Nanobody variants against an IS3 family transposase

A cysteine sits in a short loop of this bacterial IS3 family transposase, with an aspartate just before it and an asparagine and a tyrosine just after. That loop and the helices on either side form the site under discussion, a surface that mixes acidic side chains with aromatic and aliphatic ones. The binder is a nanobody of 121 residues. Every structure here is a prediction, and every effect on binding is computed from the modelled interface, not measured.

The target sequence is: NTDRPYQKLCTDISEFRYGNYDINHRVYLSPIMDLFSGEIISYNISSHPNMNCVMKPLKEVIQLLKDLPYRTTIHSDQGAQYQSHIWQKELKKNKIFQSMSRKGNCIDNSPMESFFHIMKAEIMDCNYDFKEDLISSMKIWIDYYNNHRIKTKLGGKSPVQYRKLSA

The starting nanobody is: QVQLQESGGGLVQPGGSLRLSCAASGFGFSNNNMYWVRQAPEKGLEWVSTILNNGKFTYYKESVKGRFTVSRDNAKNTLYLQMNSLKPEDAAQYYCATGWMTGDKLEIHYRGQGTQVTVSS

Predicted structure:
């Protein structure tokens, strides 16, 4: 329900496993998606699901929102990271509305869940021996998704192409 | 013991074709992204191509796009590079490798001994 870039964003964290899949072989992806086109406009990949993991992409996005004539909404679930004082203070400081899903357990077909599902289906069907290989594949796939993955809902354009033509 | 053994190099005229192979053993081949790199005499290693562990995504140095095709057979633990429309500037020792990309630089875990490609009339 957006008609231009940067009106409504969403974010979440997803866990990716590698090696023997134990607690020491995990990385976390924290992307921020623009709901206008589904473009991933910033993301961070980290071995540690701490506040820096989510704050780094937020700060990058804030620079993109500078000089917009309207306030952006960022949507998330009710994760502890999004309820933290650090997260909420940064949004308030930069005049960004915060929206959170109701606390629930149902299957949600949100754009972000679809993004994670597709990503995992395409790059996690084989294992990775090394963290760096997995991270490299994740970065390569996100670039592919943004710039080369054509979507019927976007008239046969990639998210980046759609954003640029609609500007 | 990780082993990567390249083969298929040789002498070819400009415009010709070669198919390189890399036999892999001693590691989980399907658990690793694979790369082709090359080195001309007195020059550094140059990244040529990337293929992800499942074989579904491939990437190429701009100067070889449309002429080279990377593929892999995970059942046979083998990596391939089909090189068409070869040019004198493609002449080099070609290596298959494991590793990862940091920007445009490949950080190599393992590589083989290489196979020589020579392009001359």
């Amino acid at each position: 329900n957006t008609d231009r870039p940067y009106q409504k964003l969403c974010t979440d964290i997803s866990e990716f496993r590698y090696g023997n899949y134990d607690i020491n072989h995990r990385v976390y992806l924290s992307p921020i998606m623009d709901l206008f086109s589904g473009e991933i406009i910033s993301y961070n990949i980290s071995s540690h699901p701490n506040m820096n993991c989510v704050m780094k992409p937020l700060k990058e996005v804030i620079q993109l929102l500078k000089d917009l004539p309207y306030r952006t909404t960022i949507h998330s679930d009710q994760g502890a990271q999004y309820q933290s004082h650090i997260w909420q203070k940064e949004l308030k400081k930069n005049k960004i509305f915060q929206s959170m899903s109701r606390k629930g357990n149902c299957i949600d077909n949100s754009p972000m869940e679809s993004f994670f599902h597709i990503m995992k289906a395409e790059i996690m069907d084989c294992n990775y021996d090394f963290k760096e290989d997995l991270i490299s594949s994740m970065k390569i796939w996100i670039d592919y998704y943004n710039n080369h993955r054509i979507k019927t809902k976007l008239g046969g354009k990639s998210p980046v192409q759609y954003r640029k033509l609609s500007a | 013991q990780v082993q990567l053994q390249e083969s298929g190099g040789g002498l070819v005229q400009p415009g010709g074709s070669l198919r390189l192979s890399c036999a892999a053993s001693g590691f989980g081949f399907s658990n690793n992204n694979m790369y082709w790199v090359r080195q001309a005499p007195e020059k550094g290693l140059e990244w040529v191509s990337t293929i992800l562990n499942n074989g579904k995504f491939t990437y190429y140095k701009e100067s070889v796009k449309g002429r080279f095709t990377v593929s892999r057979d995970n059942a046979k633990n083998t990596l391939y590079l089909q090189m068409n429309s070869l040019k004198p500037e493609d002449a080099a020792q070609y290596y298959c490798a494991t590793g990862w990309m940091t920007g445009d630089k490949l950080e190599i875990h393992y590589r083989g001994q290489g196979t020589q490609v020579t392009v001359s009339s």

Numbering runs sequentially along each chain and follows no antibody scheme. In the starting model, CDR1 residues N31 and N32 hydrogen bond to target D129, while N33 reaches target D133 and S137. CDR2 lays N53, N54 and K56 along the target loop, and rests L52, F57 and Y59 on the helices. From CDR3, W100 meets target E132 and H109 meets target F130. Each variant makes one mutation in the nanobody that is the running best at that point, and is compared with it.

Binding-wise, the L52I variant is predicted to be greatly improved. Leucine at this CDR2 position lies against target S137 alone, whereas isoleucine also reaches target I123. New hydrogen bonds appear elsewhere too: the nanobody's Y35 and the backbone of its N33 both engage target D133, and its N53 picks up the backbone of target C126. My reading is that moving the branch closer to the main chain gives a better hydrophobic fit and lets the neighbouring polar groups settle. L52I is carried forward.

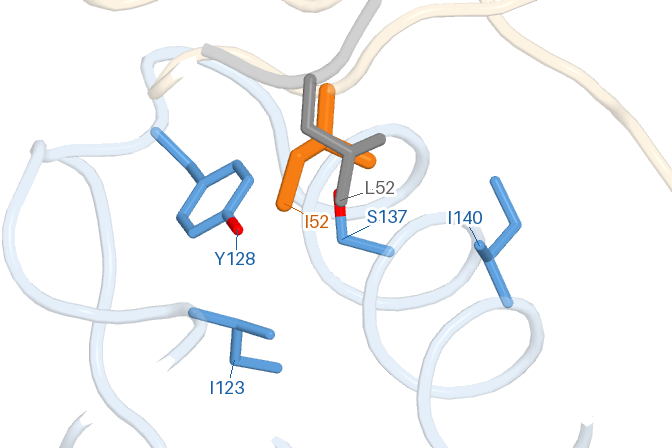
L52I is shown with the old side chain in gray, the new one in orange, and target I123, Y128, S137 and I140 in blue. Each close-up shows one of several predicted models, with close polar atoms joined by dashes; the text counts only contacts that most of the models share.

Given G28P, the model would expect binding that is sharply diminished. The CDR1 glycine only grazes target D129, yet with proline there the nanobody cannot be placed reliably on the target. So small a contact does not explain the loss. Proline restricts the backbone far more than glycine does, and it may distort the stretch that presents nanobody N31 and N32. The glycine stays.

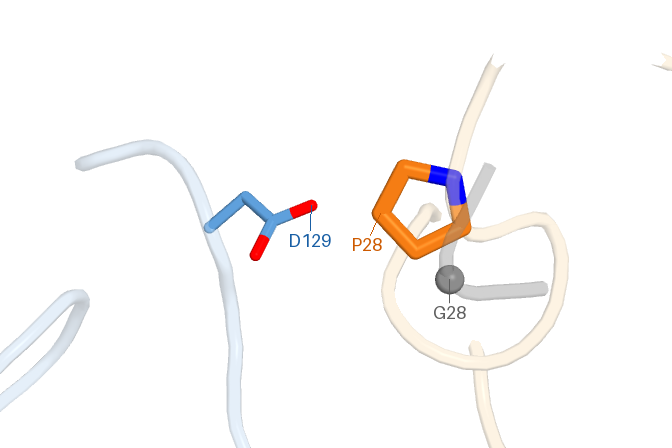
G28P is shown beside target D129.

I'd call K56I a heavy loser for predicted binding to the target. The CDR2 lysine forms a salt bridge with target D125, while isoleucine gives that up and makes only a glancing contact with target E122. A short hydrocarbon side chain has little to offer two carboxylates, so the lost charge pair is the likely cause. The running best keeps its lysine.

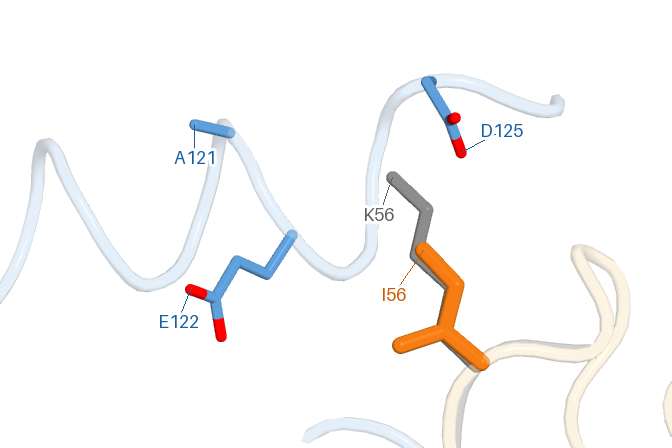
K56I is shown with target A121, E122 and D125.

As far as binding the target goes, N53G is computed to be strongly detrimental. This CDR2 asparagine hydrogen bonds to the backbone of target C126 and N127, makes another hydrogen bond to Y128, and nestles against C126 and Y128. Glycine retains just a faint touch on C126. The damage also spreads, as nanobody Y35 loses its bond to target D133 and nanobody I52 comes away from target I123. That suggests the asparagine helps hold a wider patch in register, and it is retained.

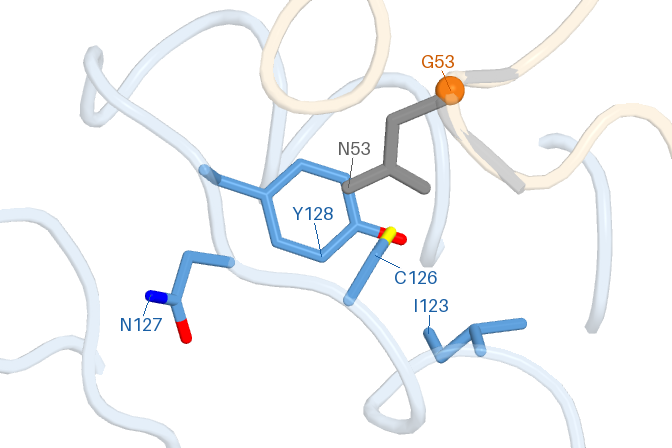
N53G is shown with target I123, C126, N127 and Y128.

N53F seems, in the prediction, to hurt binding badly. Where the asparagine gives a well-defined grip on the target loop, phenylalanine yields no trustworthy arrangement of the complex, so there are no new contacts to read. A phenyl ring cannot replace the amide's hydrogen bonds, and it is probably too bulky for the space. Taken with the glycine result, this points to a need for both polarity and the appropriate size. The running best is still the L52I design.

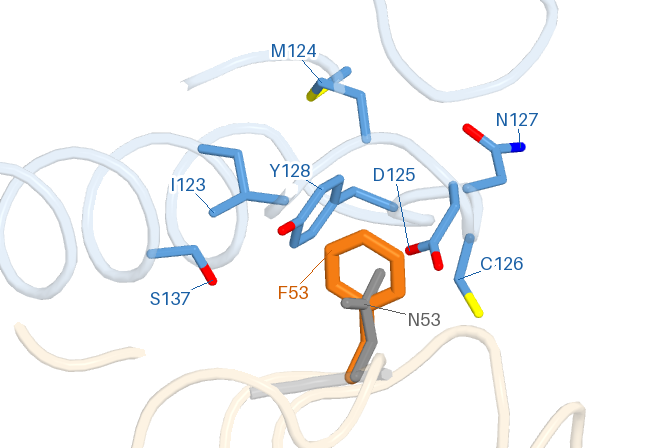
N53F is laid onto the earlier design's pose, with target I123 through Y128 and S137 drawn.

For binding, the N31M variant is modelled as severely impaired. In CDR1, N31 lies against target N127 and D129, and its main chain hydrogen bonds to that of D129. With methionine, the docking becomes uncertain. A main-chain bond could in principle survive this mutation, so I suspect that the longer, nonpolar side chain sits poorly on these two polar residues and keeps the backbones apart. The mutation is dropped.

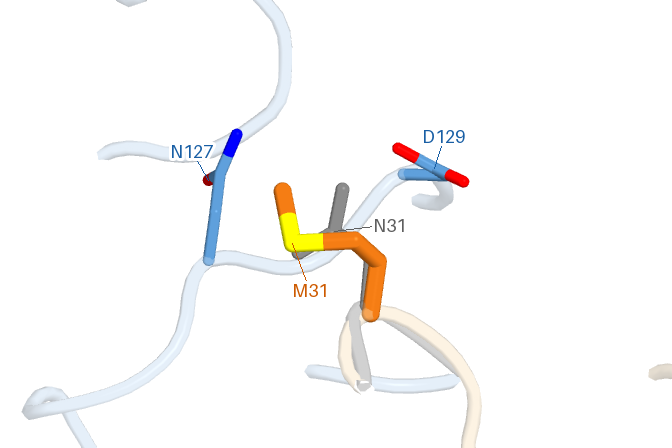
N31M is laid onto the earlier design's pose, next to target N127 and D129.

With T50H, the model would expect much weaker binding. Threonine at this CDR2 position scarcely reaches target I140, and histidine makes fuller contact with it, so the contacts alone do not account for the result. There may be a cost to wedging a larger polar ring against a hydrophobic side chain. It is a useful reminder that more contact need not mean a better interface. T50 remains in place.

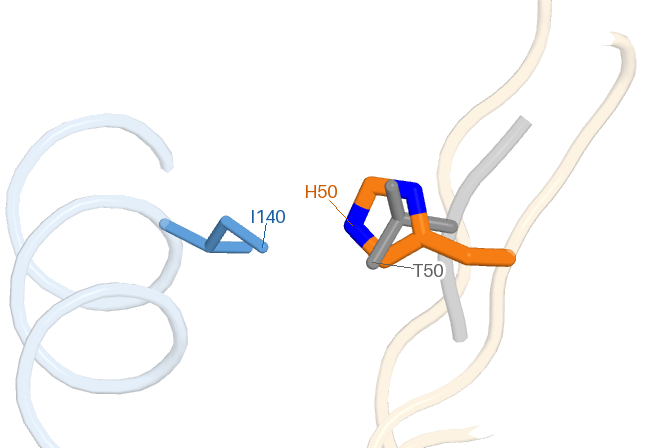
T50H is shown next to target I140.

I'd call H109R a winner for predicted binding. Although the CDR3 histidine meets target F130 in the starting model, it has no consistent target contact in the running best. Arginine does lie against F130. Its length and flat guanidinium group suit an aromatic neighbour, and its positive charge may also be welcome near target E132 and D133, though no salt bridge appears in this variant. H109R joins L52I in the running best.

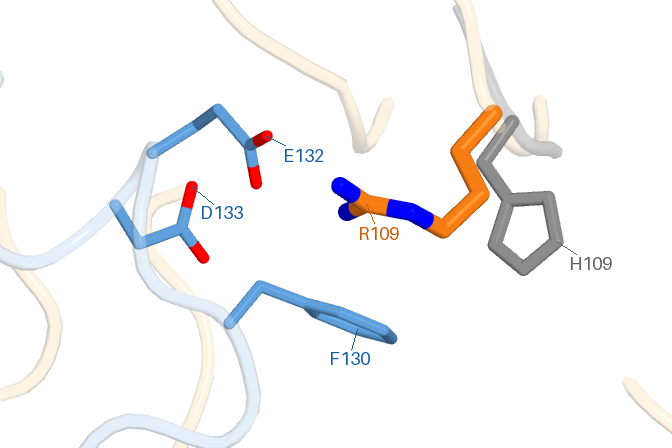
H109R is shown with target F130, E132 and D133.

As far as modelled binding goes, W100A is beneficial. The CDR3 tryptophan rests against target E132, and alanine does the same with only a methyl group. The partner is unchanged, so the contacts leave the gain unexplained. One possibility is that the indole is more bulk than this spot beside a glutamate can comfortably take. The running best now carries L52I+H109R+W100A.

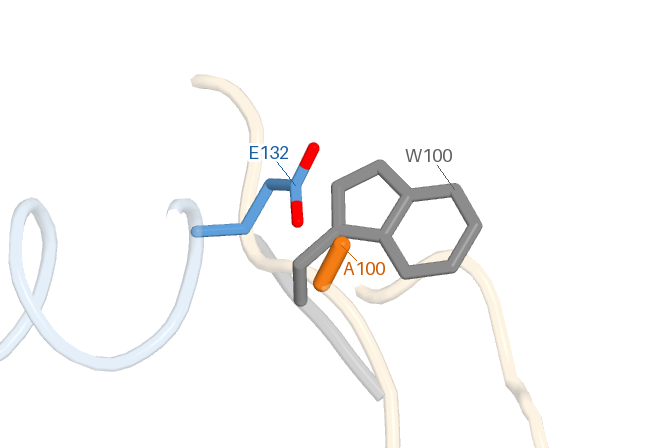
W100A is shown beside target E132.

R109E seems to hurt predicted binding a great deal. The arginine's contact with target F130 dwindles to a marginal one with glutamate. The mutation also reverses the charge, bringing a carboxylate toward an already acidic surface. Shorter reach and repulsion could both contribute, and this variant cannot separate them. Either would fit arginine also outperforming the shorter, mostly neutral histidine. R109 is kept.

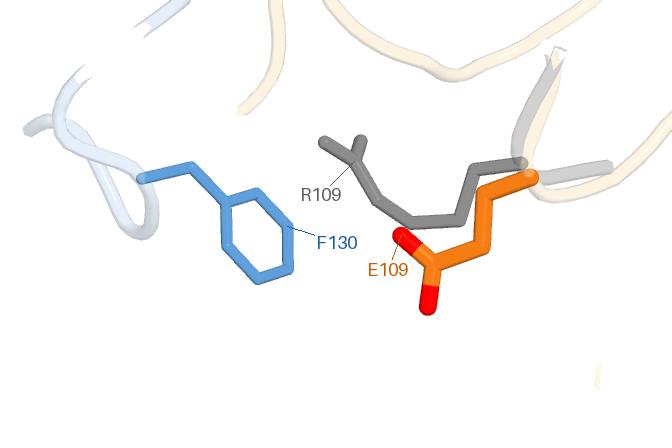
R109E is shown next to target F130.

Binding-wise, the N33Q variant is predicted to be markedly impaired. The CDR1 asparagine sits against target D133, bonds to it through its own backbone, and also hydrogen bonds to the D133 backbone and to target S137. Glutamine keeps most of this and adds a bond to target S136, but loses the one to the D133 backbone. Elsewhere, nanobody R109 gains a salt bridge with D133, while nanobody Y35 lets go of D133 and nanobody N53 loses its bonds to target Y128 and the C126 backbone. The extra methylene appears to shift a network that the new contacts cannot make up for, and the asparagine stays.

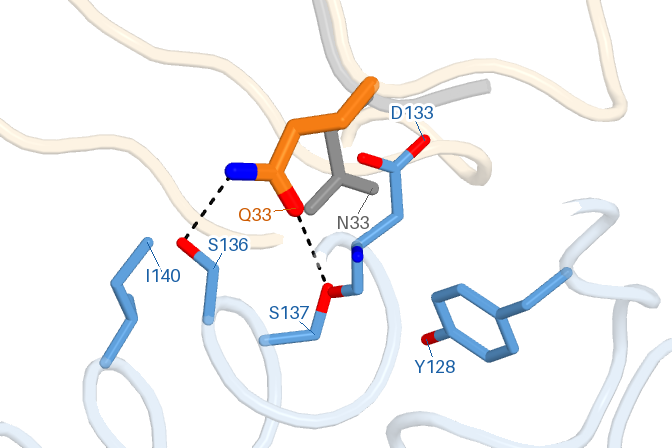
N33Q is shown with target Y128, D133, S136, S137 and I140.

Given N33I, the model would expect binding that is greatly reduced. Isoleucine preserves the bond from its own main chain to target D133 and leans on target D133 and S136, but the asparagine's bonds to S137 and the D133 backbone are gone. The wider changes match those seen with glutamine: the nanobody gains the R109 salt bridge and loses the same Y35 and N53 hydrogen bonds. Since a polar and a nonpolar replacement cause the same disturbance, the exact geometry of asparagine is probably what matters. The running best is unchanged.

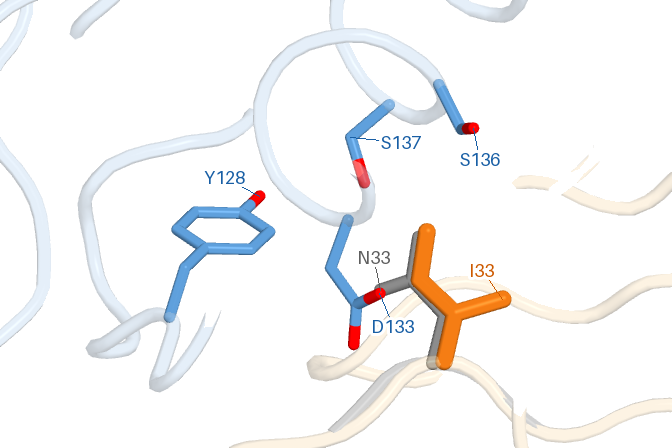
N33I is shown with target Y128, D133, S136 and S137.

I'd call N54S roughly neutral for predicted binding. This CDR2 asparagine hydrogen bonds to target D125 and the backbone of E122, and lies against D125 and C126. Serine merely brushes the latter two. From the contacts alone I would expect a loss, so perhaps these hydrogen bonds are worth little more than the ones the same groups could make with water. With no clear gain, the running best retains N54.

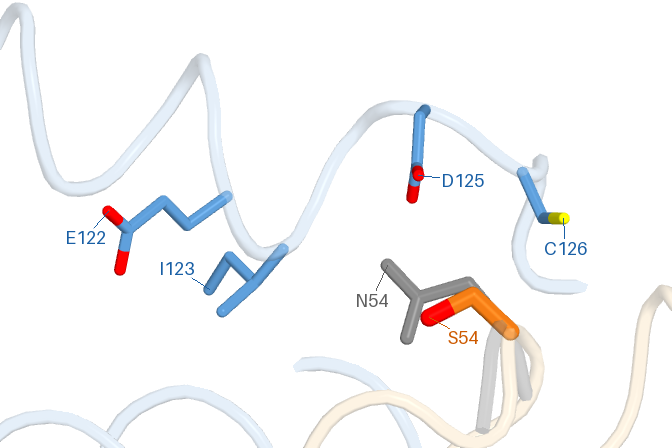
N54S is shown with target E122, I123, D125 and C126.

As far as binding the target goes, N53W is predicted to be highly detrimental. The asparagine's hydrogen bonds to target C126, N127 and Y128 give way to a complex too uncertain to interpret. Tryptophan does have a hydrogen-bond donor, but on a large rigid ring that is unlikely to fit where the small amide does. This agrees with the glycine and phenylalanine variants, and N53 is left as it is.

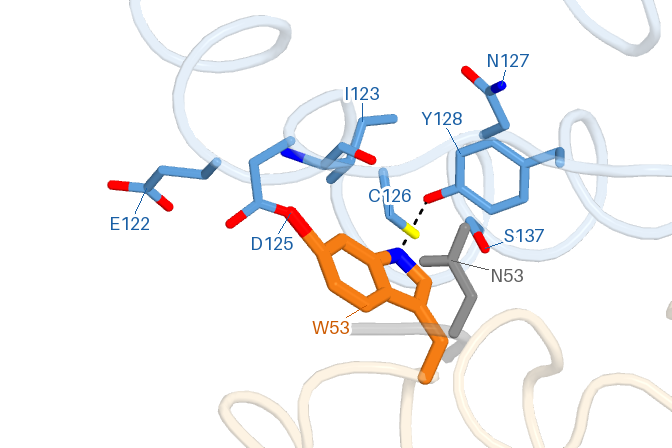
N53W is shown with target E122, I123, D125 through Y128, and S137.

N33R seems, by the computation, to hurt binding severely. The asparagine's close engagement of target D133 and S137 has no readable counterpart, because the model finds no convincing placement for this variant. Arginine might look attractive near an aspartate, but it is probably much too long for a position where even glutamine upsets the neighbours. The mutation is not carried forward.

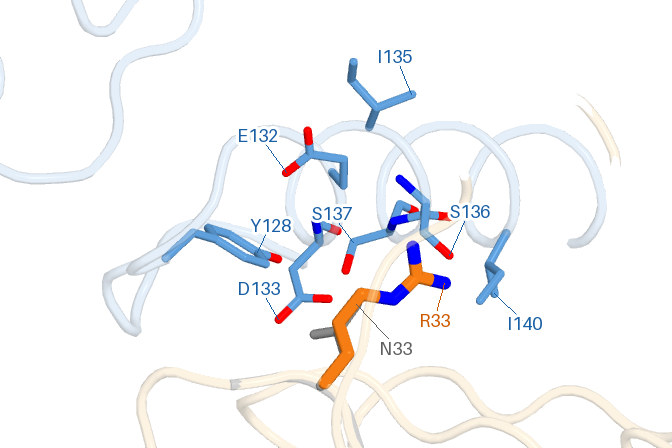
N33R is laid onto the earlier design's pose, among target Y128, E132, D133, I135, S136, S137 and I140.

The best design overall is L52I+W100A+H109R. It is predicted to bind far better than the starting nanobody, and its interface is modelled with confidence.

Its sequence is: QVQLQESGGGLVQPGGSLRLSCAASGFGFSNNNMYWVRQAPEKGLEWVSTIINNGKFTYYKESVKGRFTVSRDNAKNTLYLQMNSLKPEDAAQYYCATGAMTGDKLEIRYRGQGTQVTVSS

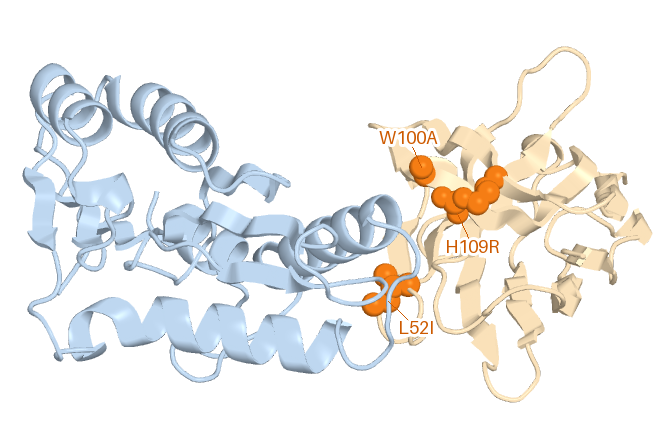
The whole final complex is shown with the target in pale blue, the nanobody in pale orange, and the side chains changed by L52I+W100A+H109R as orange spheres.

What the predictions favor against this target is a closely fitted polar core with hydrophobic support. On the nanobody, that means asparagine at 53 for the target loop from C126 to Y128, at 33 for target D133 and S137, and at 31 for target N127 and D129. They favor isoleucine at 52 against target I123, lysine at 56 opposite target D125, arginine at 109 on target F130, and alanine over tryptophan at 100. Nanobody N32 and Y35 add hydrogen bonds, and F57 and Y59 cover the target's hydrophobic helical residues, although no variant tests these. Nanobody position 54 tolerates serine. The things to avoid in the binder are resizing the side chains at 33 and 53 or removing their amides, proline at 28, methionine at 31, histidine at 50, a hydrophobic replacement for the charge at 56, and an acidic residue at 109.